# Edits to a minibinder against a Chloroflexota tetratricopeptide repeat protein

The target was a tetratricopeptide repeat protein from Chloroflexota, possibly a single domain of it.

Target sequence: MTAMRYSQDYIKRMIEQFGEFLLALKQLLAEDKRAEARGQLDLAYRELLGMTPQFVRDAPDDYLILATGLAQVGDMNKSVVLSELLSADGDWHALAGEYDVAQACYVKAANVLLEALLRQPFGVAKDDVARADALIEKLAHSDVPFATRARLFRYHERIHRFADAEDDLYGLLEDAPEDESLLEAGVAFYERLLRLKDHELLLGGLPRDEAEAGLAELKARRPPA

Starting binder sequence: GPTPTEEGREKNNALRFTPPPPGSKGPSYPEVIDKLFDIVEAFETNPNAIPEARQTLADVETNDALHDFQREDLKLTIEVIIKFFQEELRAR

A model of the two together, with the target as the first chain:
Amino acid sequence: MTAMRYSQDYIKRMIEQFGEFLLALKQLLAEDKRAEARGQLDLAYRELLGMTPQFVRDAPDDYLILATGLAQVGDMNKSVVLSELLSADGDWHALAGEYDVAQACYVKAANVLLEALLRQPFGVAKDDVARADALIEKLAHSDVPFATRARLFRYHERIHRFADAEDDLYGLLEDAPEDESLLEAGVAFYERLLRLKDHELLLGGLPRDEAEAGLAELKARRPPA
Amino acid sequence: GPTPTEEGREKNNALRFTPPPPGSKGPSYPEVIDKLFDIVEAFETNPNAIPEARQTLADVETNDALHDFQREDLKLTIEVIIKFFQEELRAR
């Protein structure tokens, strides 16, 4: 790896204008300038996060969530910055045909991003929804871990995409049909929906009669007392 | 056999993921849904919420990016939104 020197001005601009840095990084990747992109990724990990690429790759997702969730890089949440760097890092690996590593980067990015968004007290901003959508699109759906799909379930409900949340829930139940805690989370999900107004459910893609049917179906799965 | 929930999920996936006809210029089904979210969220502070919902309904009628089943779903949704707005104003 080539050692690169950058002015304090460049580093300050990267912190203050992270969106522009990301655009430039994505352009390098689109032009297949992998060595240059690697240098920019490694610089960003070090200067914005105080992390090496190896540490980010090896650290458990829950540790990264904890270490970055309450911190800022400029005016952006550190978890959001980390998730964008991981997403670009995944793209970097995908350009070399290293698809398993790319998927691991995308999964880690998703866990970090979605948890940060779930912790926002006043809802999820439209720009952050778009950020999550772009990342979720990169995931190989068949290779997303159970814990990540559980986070997607919570996230989709939080952003009022109830049809998506129902899809996530049923995917989880398919993999763990005997999990009583998951079954009760599903019952609670439908009970929360049924307290909403009709237009809220329609906008979420899950009309009242469908939520009623889902609740009845999950209650019928309960083991006898 | 498919359950009512499985049938509902298949219908909702078709609404969300059927691509617009080639060459269409109007907003897609998800884009119209996003606009409707904005209209509903702004209802308490926007005196034009009902006119905007009515304009969105009129736009849906001629939107070339919507398949018929998507158009019919959106028309129903917007009519329920307008009814909700009218009921809220009457209660004030």

All structures and binding effects described here came from computation, not measurement.

## Trial 1. T3R and R16L

In the starting binder, loop residue T3 grazed target E217, while R16 in helix 1 lay against target A163 and formed salt bridges with D164 and D167. Together, T3R and R16L were predicted to be strongly deleterious and were not kept. No reliable binding pose emerged. Leucine cannot pair with the two aspartates, a plausible cause, although neither edit was tested alone.

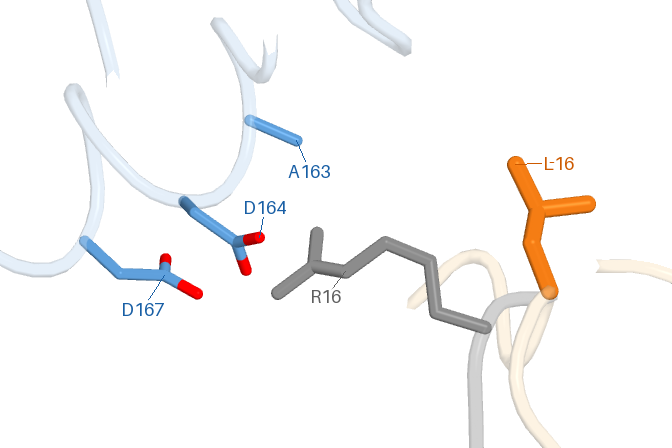
R16L overlaid on the earlier pose near target A163, D164 and D167, with the old side chain gray, the new one orange and target residues blue. Throughout, dashed lines are the polar contacts of just the one model drawn; the text counts only contacts that most of the models share.

## Trial 2. F37R and R54E

Binder F37, in helix 2, rested against target H160 and L203, whereas R54, in helix 3, had no persistent target contact. With F37R and R54E, the modelled interface improved, and this variant became the current lead. R37 still touched L203 and added hydrogen bonds to the backbones of H160 and L203, despite lying near the like-charged target R161. E54 made no lasting contact. The new bonds probably explained the gain, but a contribution from R54E could not be excluded.

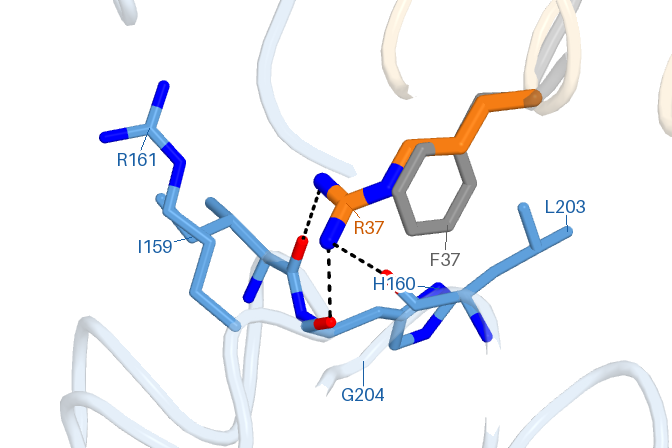
F37R with target I159, H160, R161, L203 and G204.

## Trial 3. V80F

V80F enlarged a binder residue in helix 4 that sat against target D198, H199 and L202. The variant was a far poorer predicted binder than the current lead and was discarded. It could not be placed on the target with confidence, suggesting that a space suited to valine could not accommodate an aromatic ring.

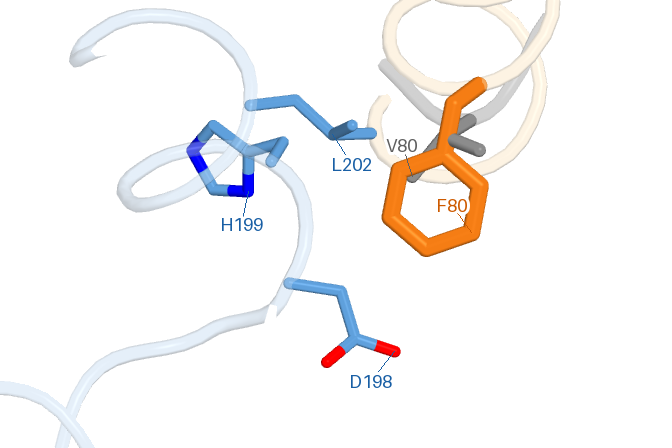
V80F with target D198, H199 and L202.

## Trial 4. N12D

N12D altered a helix 1 residue that touched target A163 and hydrogen-bonded to E210 and the G205 backbone. The edit was expected to reduce affinity sharply and was rejected. No dependable pose was found. Aspartate lacks the hydrogen-bond donor of asparagine and would bring a negative charge beside E210, either of which could have disrupted this site.

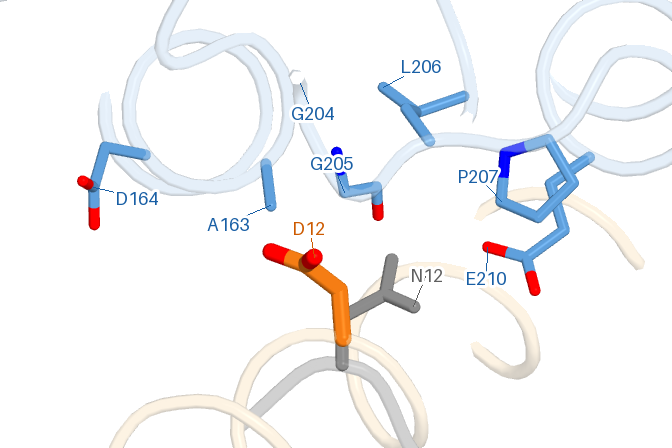
N12D overlaid on the earlier pose, with target A163, D164, G205, P207 and E210 among the residues drawn.

## Trial 5. D73F

Binder D73, in helix 4, had no stable contact with the target. D73F was predicted to be beneficial and joined F37R and R54E in the current lead. The new ring packed against target L202 and P207; in addition, binder L76 reached target L202 and binder I81 reached target H199. Replacing a charged group with a nonpolar ring probably extended the hydrophobic interface and seated helix 4 more fully.

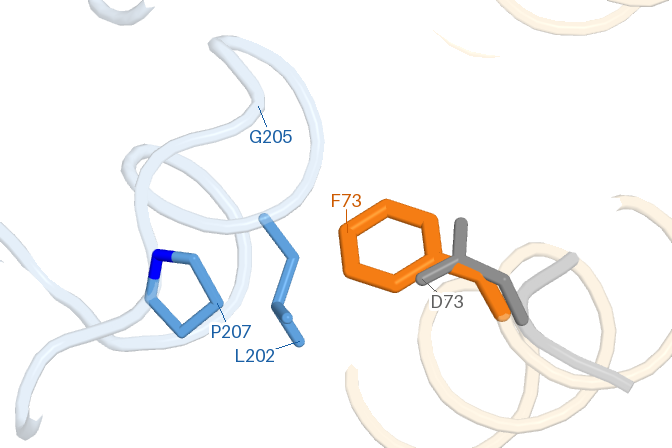
D73F with target L202, G205 and P207.

## Trial 6. F84Y

F84Y added a hydroxyl to the helix 4 ring that lay against target K197 and H199. The predicted effect was neutral, so the current lead retained F84. Tyrosine touched the same two residues, suggesting that the shared ring did the work and the hydroxyl added little.

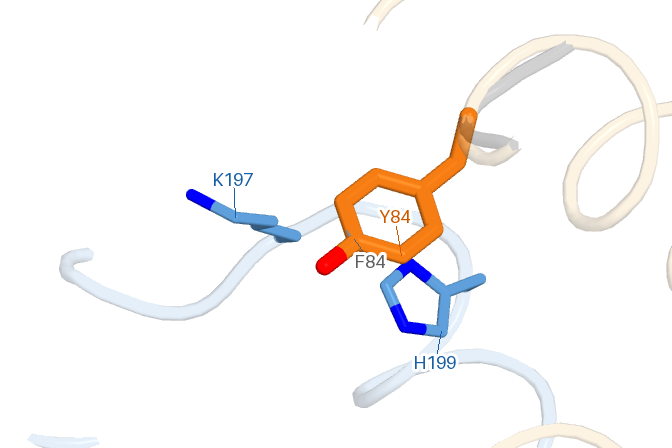
F84Y with target K197 and H199.

## Trial 7. T3S and R90A

T3S changed the binder loop residue that brushed target E217, and R90A shortened a helix 4 residue with no regular target partner. The modelled interface neither improved nor deteriorated appreciably, and neither edit was adopted. S3 hydrogen-bonded to E217, and binder K11 gained a salt bridge with target E210. These additions brought no evident benefit, perhaps because polar contacts must compete with water.

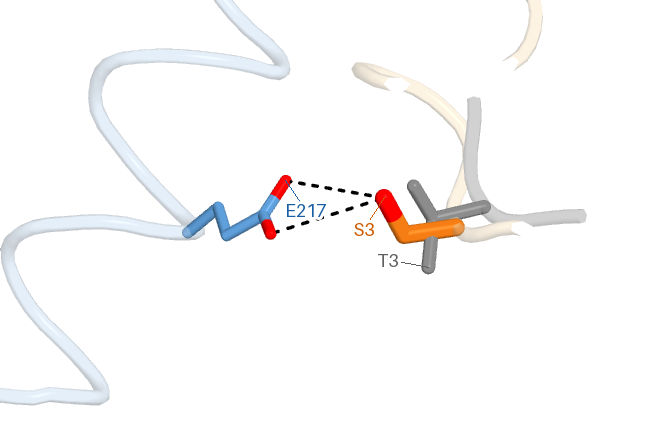
T3S beside target E217.

## Trial 8. I81V

In helix 4, binder I81 packed against target H199 and L203. Trimming it by one carbon, as I81V, was predicted to be harmless, though the edit was not carried forward. Valine only skimmed the two residues, so close packing at this position appeared dispensable.

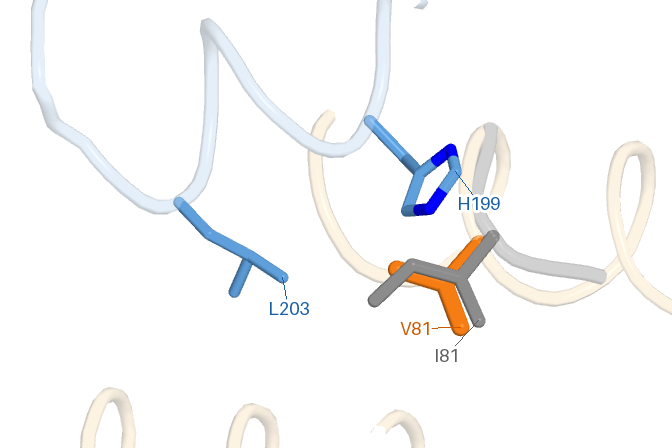
I81V with target H199 and L203.

## Trial 9. G8A and F73Y

Binder G8, in helix 1, made marginal contact with target E210, and F73, in helix 4, lay against target L202 and P207. Combining G8A with F73Y gave a much poorer predicted binder, which was set aside. It adopted a different pose, with A8 against target V124 and A125, and Y73 against target P121. Crowding by the added methyl or an unsuitable environment for the hydroxyl might have disfavored the original pose; the two effects were not separated.

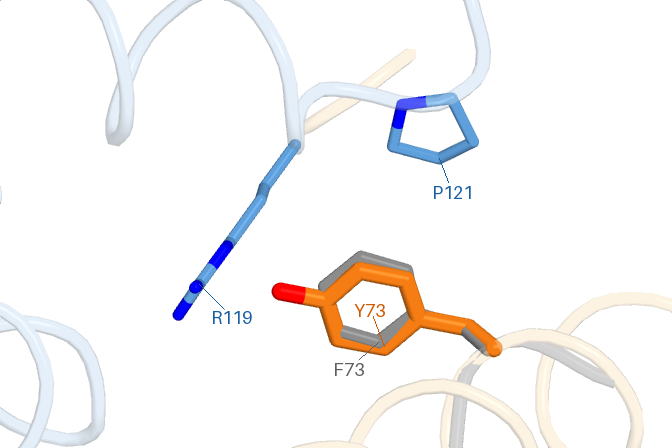
F73Y near target R119 and P121, with the old binder superimposed on the new pose.

## Trial 10. N12S

N12S shortened the helix 1 side chain that hydrogen-bonded to target E210 and the G205 backbone. Affinity was expected to stay about the same, and the current lead kept N12. Serine preserved only the G205 bond. Taken with N12D, this suggested that a small, uncharged hydrogen-bond donor mattered more than the bond to E210.

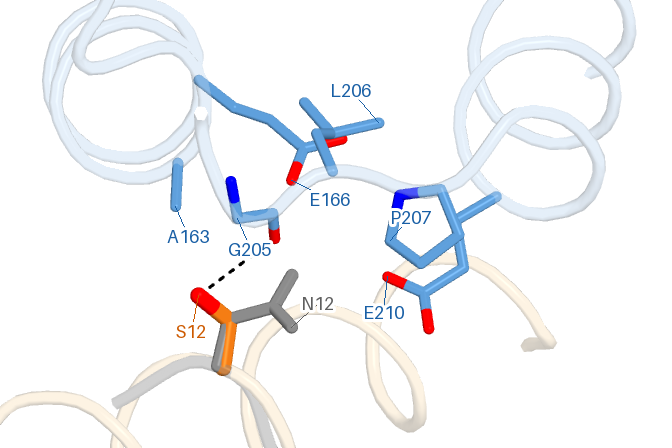
N12S with target A163, E166, G205, L206, P207 and E210.

## Trial 11. R37W

Binder R37, in helix 2, bonded to the backbones of target H160 and L203 and also packed against L203. With R37W, the modelled interface deteriorated markedly, so arginine stayed. Tryptophan touched target H160, E200 and L203 but made neither hydrogen bond. Binder R16, F73 and L76 also lost their packing against target A163, P207 and L202, respectively. The bulky, rigid ring probably both sacrificed the backbone bonds and unsettled the other contacting helices.

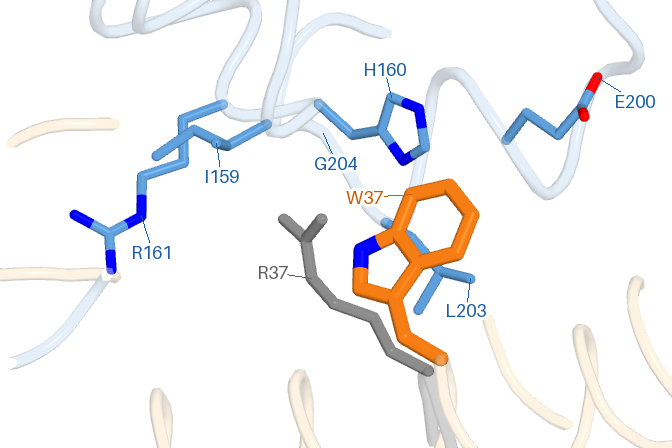
R37W with target I159, H160, R161, E200, L203 and G204.

## Trial 12. R37M and T77Y

R37M replaced the helix 2 arginine bonded to the target backbone at H160 and L203, while T77Y enlarged a helix 4 residue resting on target L202 and L203. The pair was predicted to be very harmful and was dropped. The variant had no well-defined pose. Methionine's side chain cannot donate those bonds, and tyrosine may have crowded the leucines, but the share of each edit was unknown.

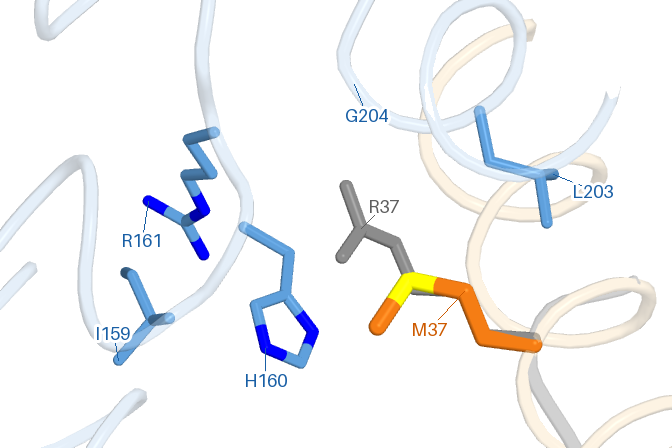
R37M overlaid on the earlier pose, with target I159, H160, R161, L203 and G204.

## Trial 13. F17Y and I33E

Binder F17, in helix 1, lightly touched target D164, and I33, in helix 2, just reached target L203. F17Y with I33E yielded a comparable predicted binder that did not replace the current lead. Y17 packed against and hydrogen-bonded to D164, while E33 still only grazed L203.

The pose shifted: binder N13 met target A163 and formed a backbone hydrogen bond to D167, and binder R16 approached the like-charged target R161. Binder T5 lost its packing against target Y170 and its bond to E217, and binder R9 left target E166. These gains and losses may have roughly cancelled.

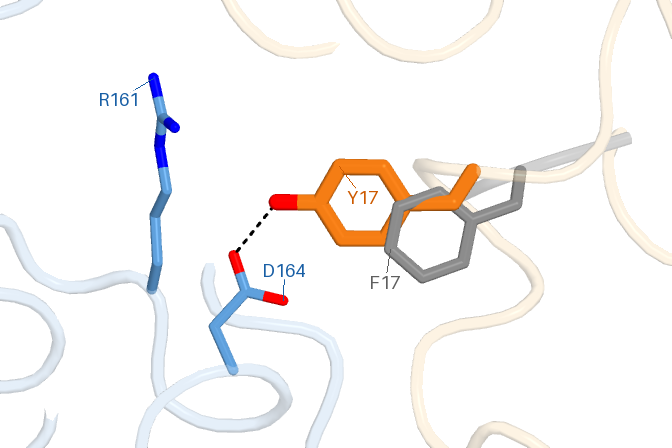
F17Y with target R161 and D164.

## Trial 14. D38E

D38E lengthened the acidic helix 2 residue that formed a salt bridge with target K126. The edit was predicted to be neutral and was not retained. Glutamate kept the bridge and added packing against K126, whose flexible side chain could presumably accommodate either length.

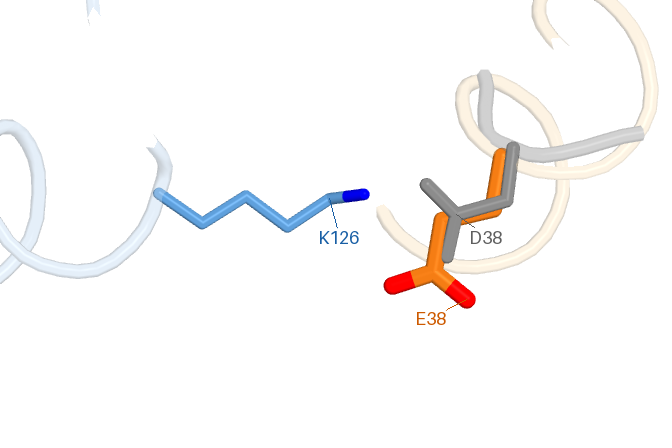
D38E beside target K126.

## Trial 15. R37V and F73L

R37V removed the helix 2 side chain bonded to the backbones of target H160 and L203, and F73L replaced the helix 4 ring lying on target L202 and P207. A large reduction in affinity was expected, and the current lead stood. No credible pose was obtained. Valine could not reproduce arginine's reach or bonds, and leucine may have covered less nonpolar surface than phenylalanine, so either edit could have been responsible.

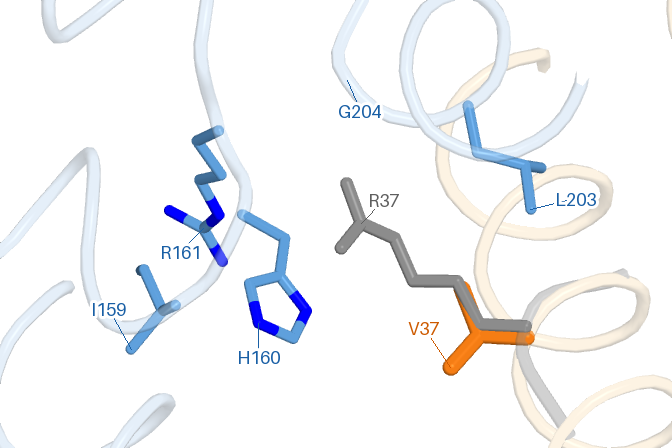
R37V overlaid on the earlier pose, with target I159, H160, R161, L203 and G204.

## Trial 16. N12Y and T77M

Binder N12, in helix 1, hydrogen-bonded to target G205 and E210, and T77, in helix 4, contacted target L202 and L203. After N12Y and T77M, the modelled interface deteriorated severely, and both edits were discarded. Y12 lay against target P207 and E210 without the former hydrogen bonds, while M77 still met both leucines.

Binder V40 gained contact with target L203, but binder L36, L76 and I81 parted from target L203, L202 and H199, respectively. The missing bonds and added bulk probably loosened the fit, although neither edit could be singled out.

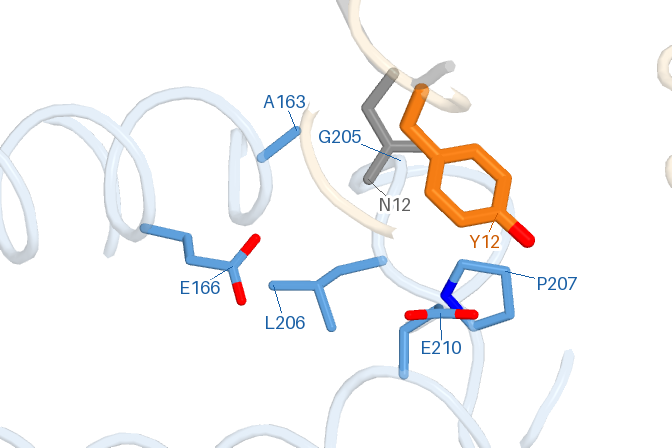
N12Y with target A163, E166, G205, L206, P207 and E210.

## Trial 17. T77S and F84M

T77S and F84M both fell in binder helix 4, where T77 touched target L202 and L203 and F84 touched target K197 and H199. The combination was predicted to be highly deleterious and was not adopted. Its position on the target remained uncertain. Losing threonine's methyl group, the flat aromatic ring or both may have weakened packing along this helix.

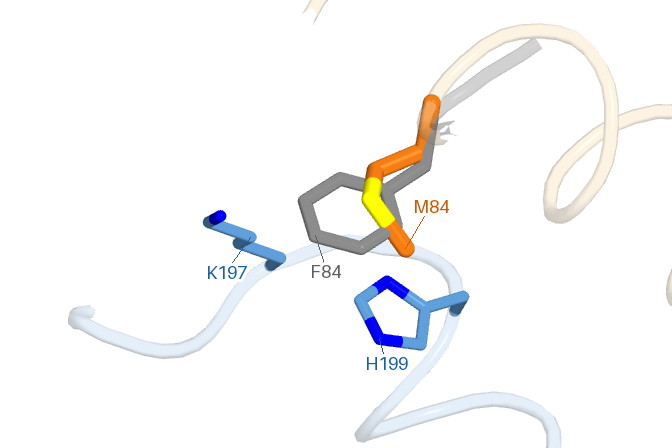
F84M overlaid on the earlier pose, with target K197 and H199.

## Final design and predicted preferences

The best design carried F37R, R54E and D73F. It was a far better predicted binder than the starting design, with a confidently modelled interface.

Final binder sequence: GPTPTEEGREKNNALRFTPPPPGSKGPSYPEVIDKLRDIVEAFETNPNAIPEAEQTLADVETNDALHDFQREFLKLTIEVIIKFFQEELRAR

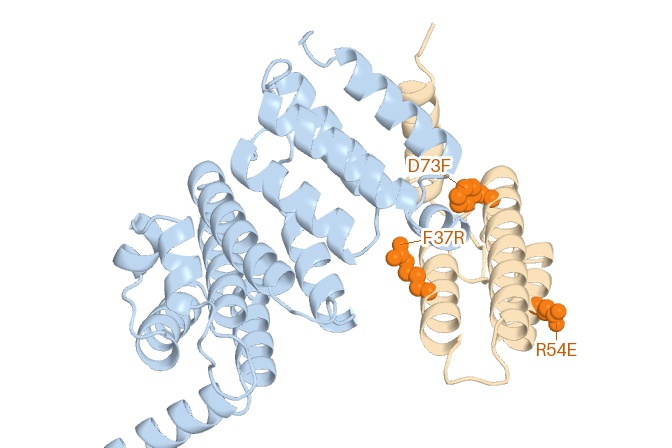
The final complex, with the target pale blue, the binder pale orange and side chains that differ from the start shown as orange spheres.

The predictions favored a largely nonpolar binder face over target K197, H199, L202, L203 and P207, supplied by L36 and V40 in helix 2 and by F73, L76, T77, V80, I81 and F84 in helix 4. Phenylalanine suited position 73 and compact valine suited 80, while 81 tolerated valine and 84 accepted either phenylalanine or tyrosine. Threonine remained the safest choice at 77, although its replacements were tested only alongside other edits.

Around this face, the favored binder had arginine at 37 to bond to the target backbone, a small neutral donor at 12 for target G205, and either acidic residue at 38 for target K126. It also retained R9 and R16 against the target's acidic D164 and D167 patch.

The predictions argued against a negative charge at binder position 12, tryptophan at 37 and a bulky ring at 80. Paired edits that removed R16 or R37, or replaced F73, were also disfavored. Extra polar contacts from positions 3 and 17 came with no net predicted gain.